# Mutating a minibinder against a GGDEF domain-containing protein

The binder covers a mostly helical surface, with adjoining loops, on a GGDEF domain-containing protein from a Gammaproteobacteria bacterium. Hydrophobic and charged side chains lie side by side there, and the 66-residue minibinder meets them with its first and third helices.

Target sequence: MVPLYASILIIFSFSRFNRSLSETLERLEEERATVAHMANHDPLTGLPNMRIMEIRAKQAFAMAKRGQARPALFIDLDHFKPFNDELGRDVGDMLLKEASARMRTMLREGDSLVRSGGDEFLVLLTHFNDEGDVLSVAEKIRNAVVRPFKLGVAECSIGIAFYPDGDYLQSLSRLADNAMYGVKRSGKNGIRIWRNEDAEVLPDYSRAEG

Starting binder: SERRPEMIEVALELIQRMGNEEQRAEARAIRREFRELRRRGALTDEAMERIKAKIRAVMRRAKADQ

Folding the sequences together gives this model.
């Protein structure tokens, strides 16, 4: 039969193998979590990416169709291109990181903030009492980006659109973008809600004006 | 063009917020030089490019240290 010392060695070796296997599985799970994080987040800002935004928006619109939510979308265009042109990409990147961090502090855990393009951001709110609440959040975001620089250089324009005027992410985003462009042209404050009267003046997206 | 002085101040403020003490000190020195040149009306294209080059160098180091 197997001697006692051989049985002890077999048990000890099995225990070491199980411990090593468990440590390997933990490392693999940590690596999987890291890769998943990288696939779902913007590497510059750390914000969730548009893939995550689309998932959250789809859920919000499904709830809205049942009367259980009213999605509002912000779009934020800023004047960061001149920083890249004059002071280099490192300055522009760090300005975007700072702006994103400040905007995030103005939002609740259930709100969504993503970087949608080079220097553009989208904010999705799904629960609020009225348009005044949304305007208040938009003003907090604008002030958080603009206030530290007081010189107006990092000024941002915010367009807002509400369900059901747009009933999926791309359509809502397009309306918010239209309203934001109107802010730039009018020279008024930096925030505008898209209205049906804006739809009667169809925007011409074939040519961008400065 | 007309926004360049404001962009300089923004970039210097970013260095103050994110840089280490050496980088913040460099930003303060650049700010003093920039504001002196501006006050005297001596912000020539050459002076502005010199200021921007100093800012780019400090910002590159500050970003790498993040």
């Amino acid at each position: 039969m197997v001697p006692l010392y051989a049985s002890i060695l077999i048990i000890f070796s099995f225990s070491r193998f199980n411990r090593s296997l468990s440590e390997t599985l933990e490392r693999l799970e940590e690596e999987r979590a890291t890769v998943a994080h990288m696939a779902n987040h913007d590497p510059l800002t750390g914000l969730p990416n548009m893939r995550i935004m689309e998932i959250r928006a789809k859920q919000a619109f499904a709830m809205a169709k049942r009367g259980q939510a009213r999605p509002a979308l912000f779009i934020d265009l800023d004047h960061f291109k001149p920083f890249n042109d004059e002071l280099g990409r490192d300055v522009g990147d760090m300005l975007l990181k700072e702006a994103s961090a400040r905007m995030r502090t103005m939002l609740r855990e259930g709100d969504s903030l993503v970087r949608s393009g080079g220097d553009e951001f989208l904010v999705l709110l799904t629960h609020f009492n009225d348009e005044g609440d949304v305007l208040s959040v938009a003003e907090k975001i604008r002030n958080a980006v603009v206030r530290p620089f007081k010189l107006g250089v990092a000024e941002c324009s915010i367009g807002i659109a509400f369900y059901p005027d747009g009933d999926y992410l791309q359509s809502l985003s397009r309306l918010a973008d239209n309203a934001m462009y109107g802010v730039k042209r009018s020279g008024k404050n930096g925030i505008r809600i898209w209205r049906n009267e804006d739809a009667e003046v169809l925007p011409d997206y074939s040519r961008a004006e400065g | 063009s007309e926004r360049r002085p404001e962009m300089i101040e923004v970039a210097l403020e970013l260095i103050q917020r994110m840089g280490n003490e050496e980088q913040r000190a460099e930003a303060r020195a650049i700010r003093r030089e920039f504001r002196e040149l501006r006050r005297r009306g001596a912000l020539t294209d050459e002076a502005m490019e010199r200021i921007k080059a100093k800012i780019r160098a400090v910002m590159r180091r500050a970003k790498a240290d993040q």

All structures and outcomes here are computed, so each verdict reflects a predicted interface score and not a measured affinity. Each candidate is made from the parent, the best design so far, and compared with it. Mutations are always in the binder.

1. E to D at position 6 leaves computed binding about level. In helix 1, E6 rests against target L151 and V153, whereas the shorter aspartate only grazes L151. Elsewhere, binder R17 gains a hydrogen bond to the backbone of target P148, and binder R4 loses its salt bridge to target E86. These changes may offset one another, and the parent stays.

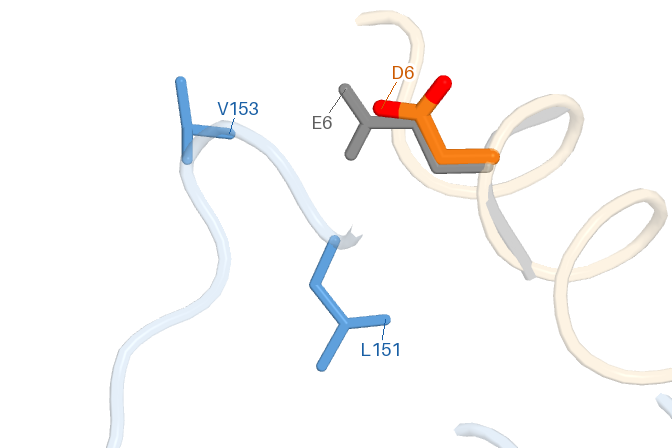
E to D at position 6 near target L151 and V153, with the old side chain gray, the new one orange and target residues blue. The close-ups each come from a single predicted structure, whose polar contacts are dashed; the discussion ignores those that don't recur across predictions.

2. With I to V at position 55 and V to T at position 58, the candidate outperforms the parent in silico. Both sit in helix 3. Position 55 only brushes target V91 before and after, and position 58 has no stable target contact in either form, so the contacts do not explain the gain. Both mutations are carried forward.

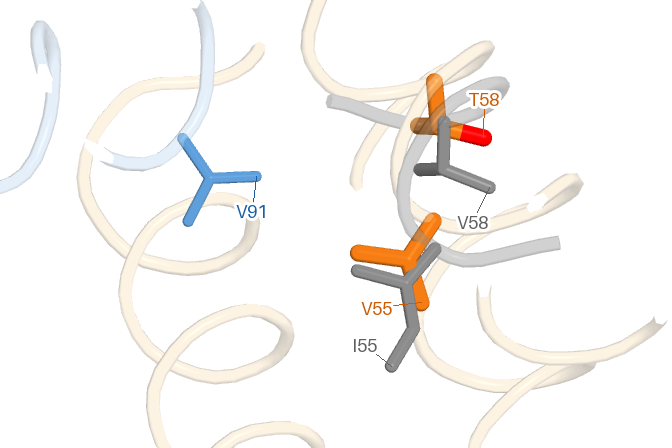
I to V at position 55 and V to T at position 58, with target V91.

3. R to K at position 60 makes little difference to the score. In helix 3, R60 forms a salt bridge with target D90, which the lysine scarcely reaches. That bridge seems dispensable, at least while the positive charge remains. The parent keeps R60.

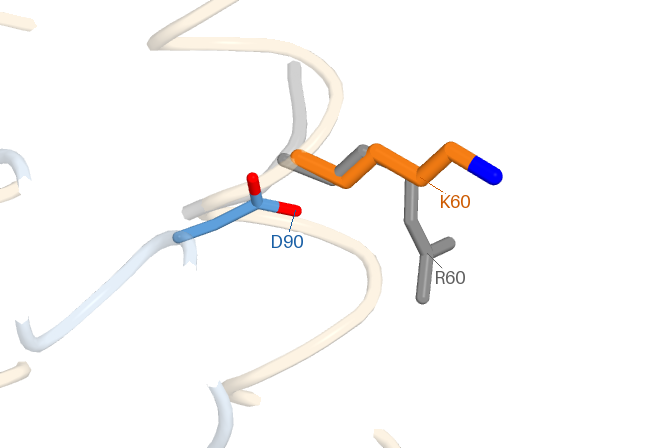
R to K at position 60, with target D90.

4. A to Y at position 11 is predicted to diminish binding greatly. The small A11 of helix 1 sits against target V91. With tyrosine, the binder cannot be placed reliably, so its contacts are unknown. A plausible reading is that a large ring cannot fit where a methyl group lies so close to the target.

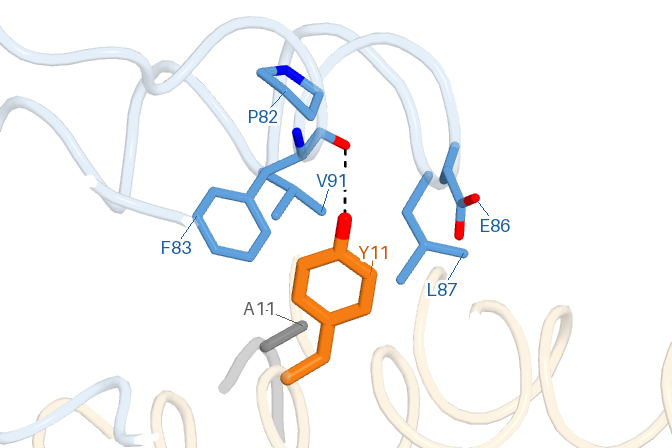
A to Y at position 11, with target P82, F83, E86, L87 and V91.

5. Combining M to L at position 7 with R to I at position 60 sends computed binding down. Binder M7 lies across target P82, F83, E86 and V153, and the branched leucine keeps all but V153. Isoleucine touches target D90 but cannot form a salt bridge. Either loss could matter.

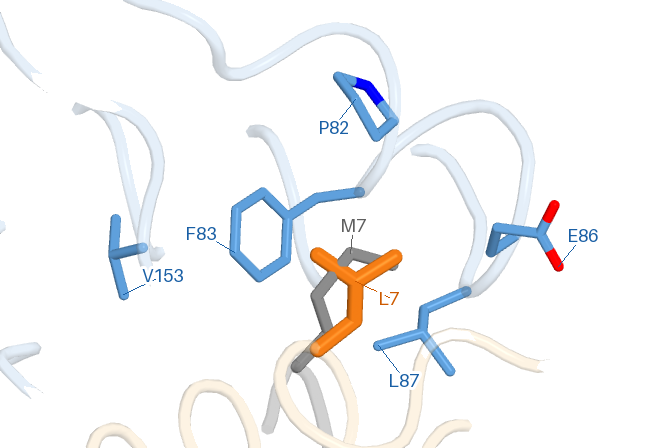
M to L at position 7, with target P82, F83, E86, L87 and V153.

6. The candidate with E to K at position 13 and K to P at position 63 is inferior by the score. K13 makes a new contact with target F149, but P63 gives up the lysine's salt bridges to target D90 and D93 and its packing against M94. Binder M59, R60 and Q66 also lose contacts. Proline lacks the backbone NH that a helix needs, so it may unsettle the end of helix 3.

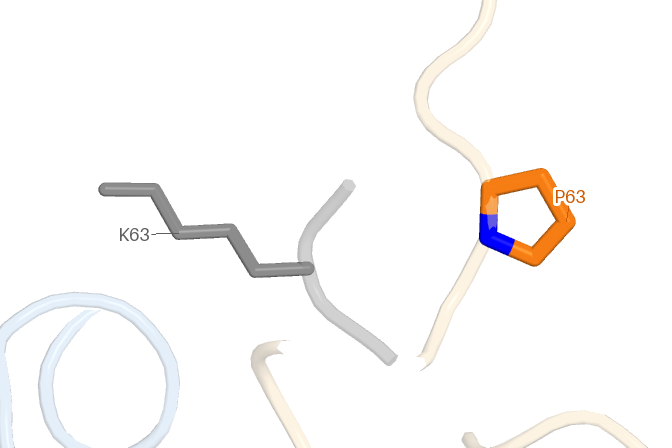
K to P at position 63, with the old binder laid onto the new pose and no target residue near enough to draw.

7. M to F at position 18, together with Q to N at position 66, scores much like the parent. In helix 1, M18 touches target M94, and the phenylalanine ring extends to K97 and E98 as well. At the binder's tail, N66 trades packing against target M94 for a hydrogen bond to K97. The new contacts bring no clear net benefit, and neither mutation is kept.

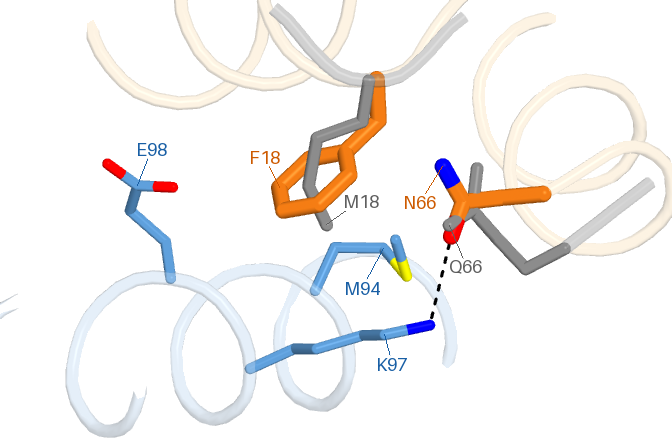
M to F at position 18 and Q to N at position 66, with target M94, K97 and E98.

8. After M to Q at position 7 and K to V at position 63, computed binding goes down sharply. The polar glutamine, like leucine earlier, misses target V153. Valine still touches target D90 and M94 but forfeits the salt bridges to D90 and D93, while binder Q66 leaves M94. Hydrophobic contact and charge pairing are lost together, so their effects cannot be separated.

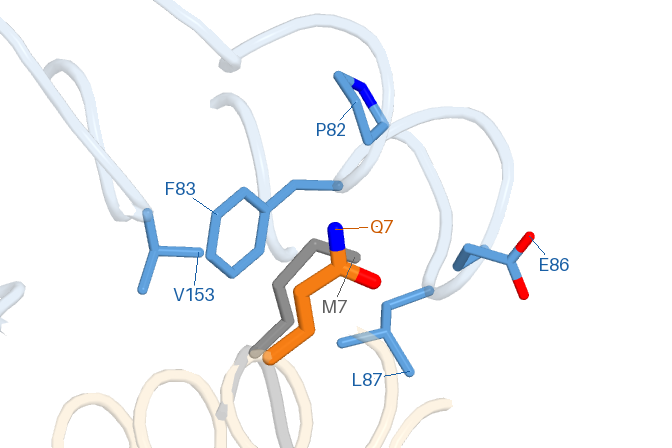
M to Q at position 7, with target P82, F83, E86, L87 and V153.

9. R to H at position 17 is roughly neutral in silico. In helix 1, R17 lies near another positive residue, target R102. Histidine removes that pairing and hydrogen-bonds to target E98. The exchange looks chemically helpful, but the contacts do not explain why it earns nothing. R17 stays.

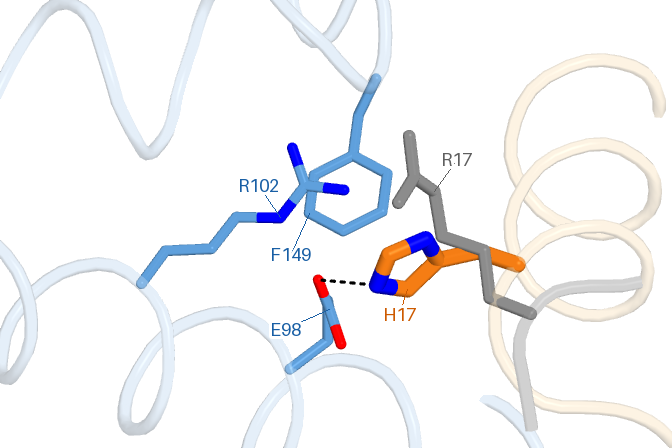
R to H at position 17, with target E98, R102 and F149.

10. R to K at position 3 leaves predicted binding essentially unchanged. Near the start of helix 1, R3 leans on target V153, while lysine finds no lasting partner. Binder R4 also slips off target E86. These two contacts appear to contribute little, and the parent is retained.

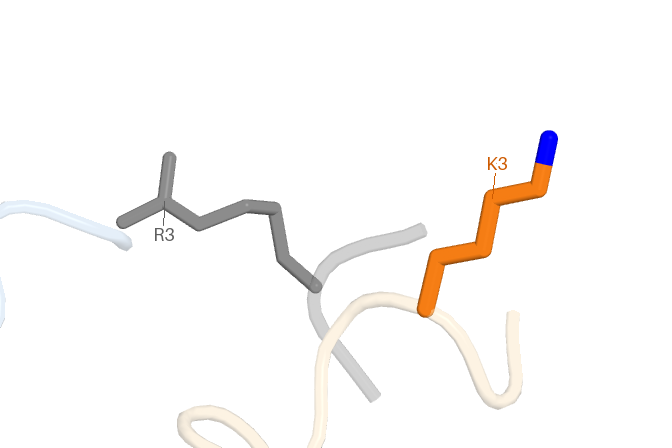
R to K at position 3, with the old binder overlaid on the new pose and no target residue close enough to show.

11. Given R to Y at position 17 and K to Y at position 52, the candidate underperforms in silico by a wide margin. Y17 lies against target E98, replacing the arginine near R102. In helix 3, Y52 keeps contact with target L87 but turns the lysine's salt bridge to E86 into a hydrogen bond, and binder R4 loses its E86 contact. The missing charge at 52 is a reasonable suspect, although Y17 may contribute.

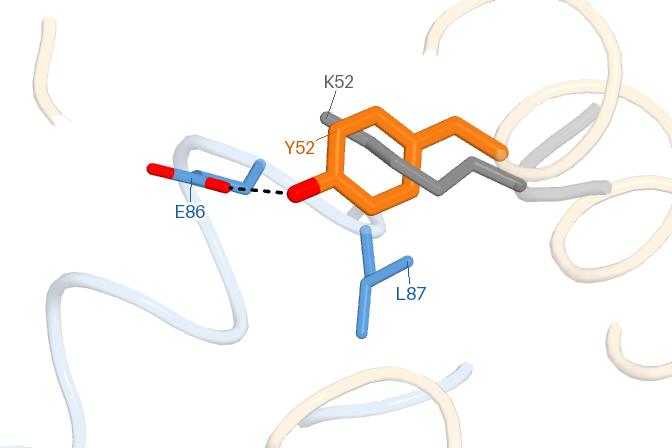
K to Y at position 52, with target E86 and L87.

12. M to E at position 59 is predicted to diminish binding. From helix 3, M59 spans target D90, V91 and M94. Glutamate retains only D90, putting two negative charges together. The interface also shifts: binder R60 loses its salt bridge, binder R4 and M7 leave target E86, and binder M7 and I15 pick up target L87 and V91, respectively. Repulsion and lost hydrophobic packing probably both count.

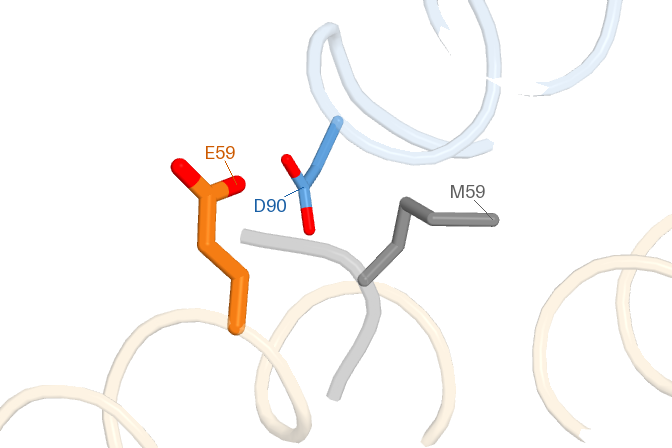
M to E at position 59 beside target D90, with the old binder laid onto the new pose.

13. S to K at position 1 plus K to R at position 52 proves inferior by the score. The terminal serine hardly meets target E86, and K1 has no steady contact. R52 preserves the salt bridge to target E86 and the contact with L87, and adds packing against E86. Nothing in these contacts clearly accounts for the decline.

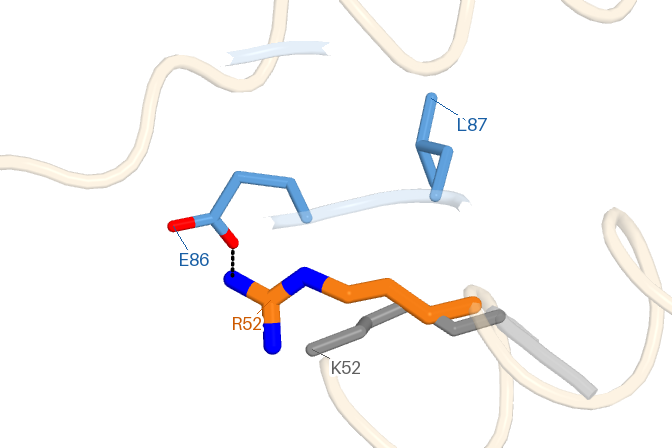
K to R at position 52, with target E86 and L87.

14. With R to D at position 60, computed binding goes down steeply. The salt bridge to target D90 gives way to two neighbouring carboxylates. Since lysine loses the same bridge at no evident cost in candidate 3, repulsion is the likelier cause.

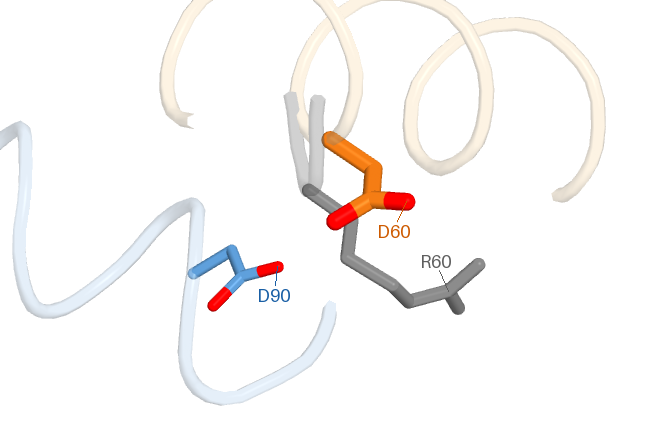
R to D at position 60, with target D90.

15. S to N at position 1 scores on a par with the parent and is not kept. Serine's faint contact with target E86 disappears, which suggests that this terminal residue does little at the interface.

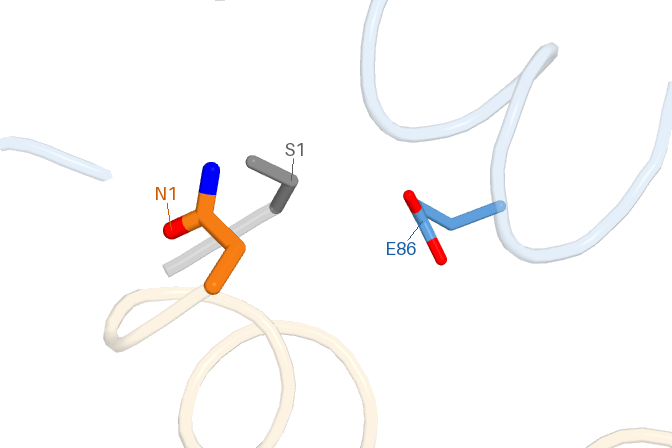
S to N at position 1, with target E86.

16. Under R to M at position 3 and E to S at position 13, computed binding holds about steady. Position 3 moves from target V153 to E86 and L87, while position 13 still has no stable partner. Binder M18 gains contact with target E98, and binder R4 loses E86. Position 3 again seems tolerant, and the parent stands.

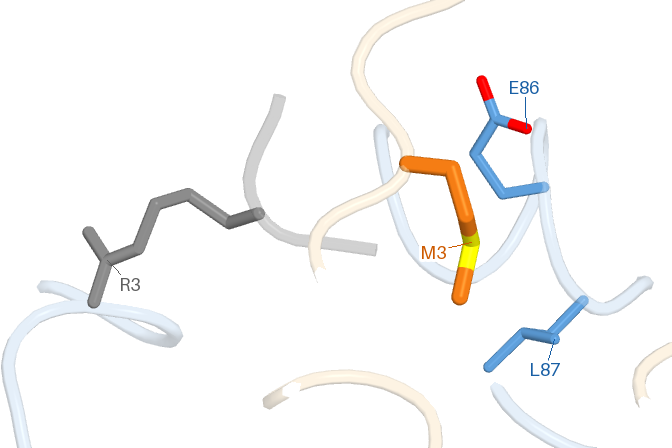
R to M at position 3 near target E86 and L87, with the old binder overlaid on the new pose.

17. The pairing of R to Y at position 4 and R to L at position 60 is far inferior by the score. Y4 keeps the arginine's packing against target E86 and adds a hydrogen bond, while L60 loses the salt bridge and only skims target D90. Each mutation removes a positive charge beside an acidic residue, which may explain the drop, but neither is tested alone.

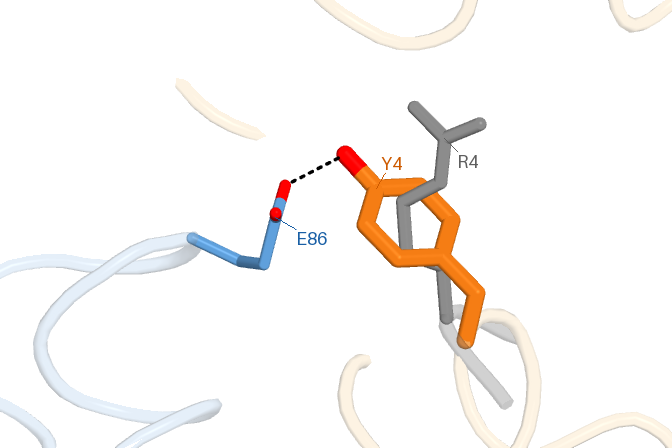
R to Y at position 4, with target E86.

18. M to W at position 18 is predicted to boost binding. Where methionine touches only target M94, tryptophan covers M94, K97 and E98 and hydrogen-bonds to E98. Binder R17 also no longer sits close to target R102. Phenylalanine reaches the same residues in candidate 7 without a gain, so the indole's NH or larger surface may make the difference, though the second mutation in that candidate clouds the comparison. W18 is carried forward.

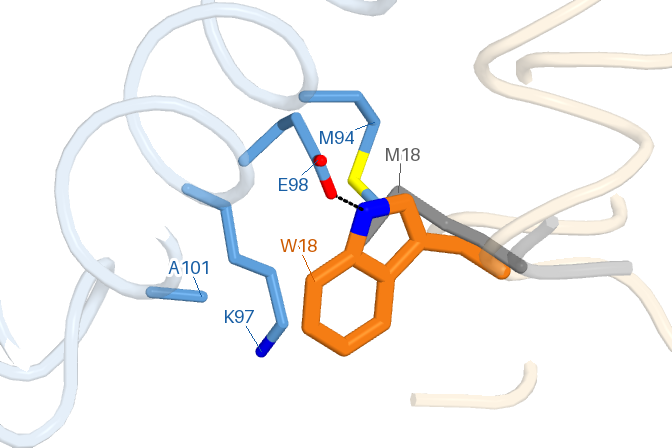
M to W at position 18, with target M94, K97, E98 and A101.

The best design overall is candidate 18, which carries M to W at position 18, I to V at position 55 and V to T at position 58. It far outperforms the starting binder in silico, and its interface is predicted with confidence.

Final binder: SERRPEMIEVALELIQRWGNEEQRAEARAIRREFRELRRRGALTDEAMERIKAKVRATMRRAKADQ

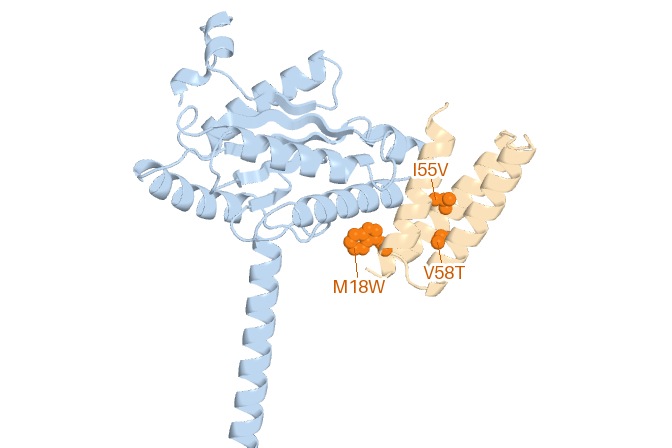
The whole final complex, with the target pale blue, the binder pale orange and the side chains that differ from the start as orange spheres.

Against this target, the predictions favor a hydrophobic centre bordered by positive charges. On binder helix 1, that means a long, flexible M7 reaching target P82, F83 and V153, a small A11 against V91, and a broad, hydrogen-bonding W18 over M94, K97 and E98. Binder V10 and L14 add packing but are never varied. On helix 3, the favored arrangement has hydrophobic M59 over target V91 and M94, K52 paired with target E86, K63 paired with target D90 and D93, and arginine or lysine at 60. Support for M7, K52 and K63 is less direct because it comes from double mutations, and V55 and T58 are supported only as a pair.

The predictions disfavor acidic side chains at binder positions 59 and 60, next to target D90, and a bulky ring at 11. More tentatively, they argue against proline at 63 and against stripping positive charge from residues that face the target's acids. Binder positions 1 and 3 appear to leave more room for variation.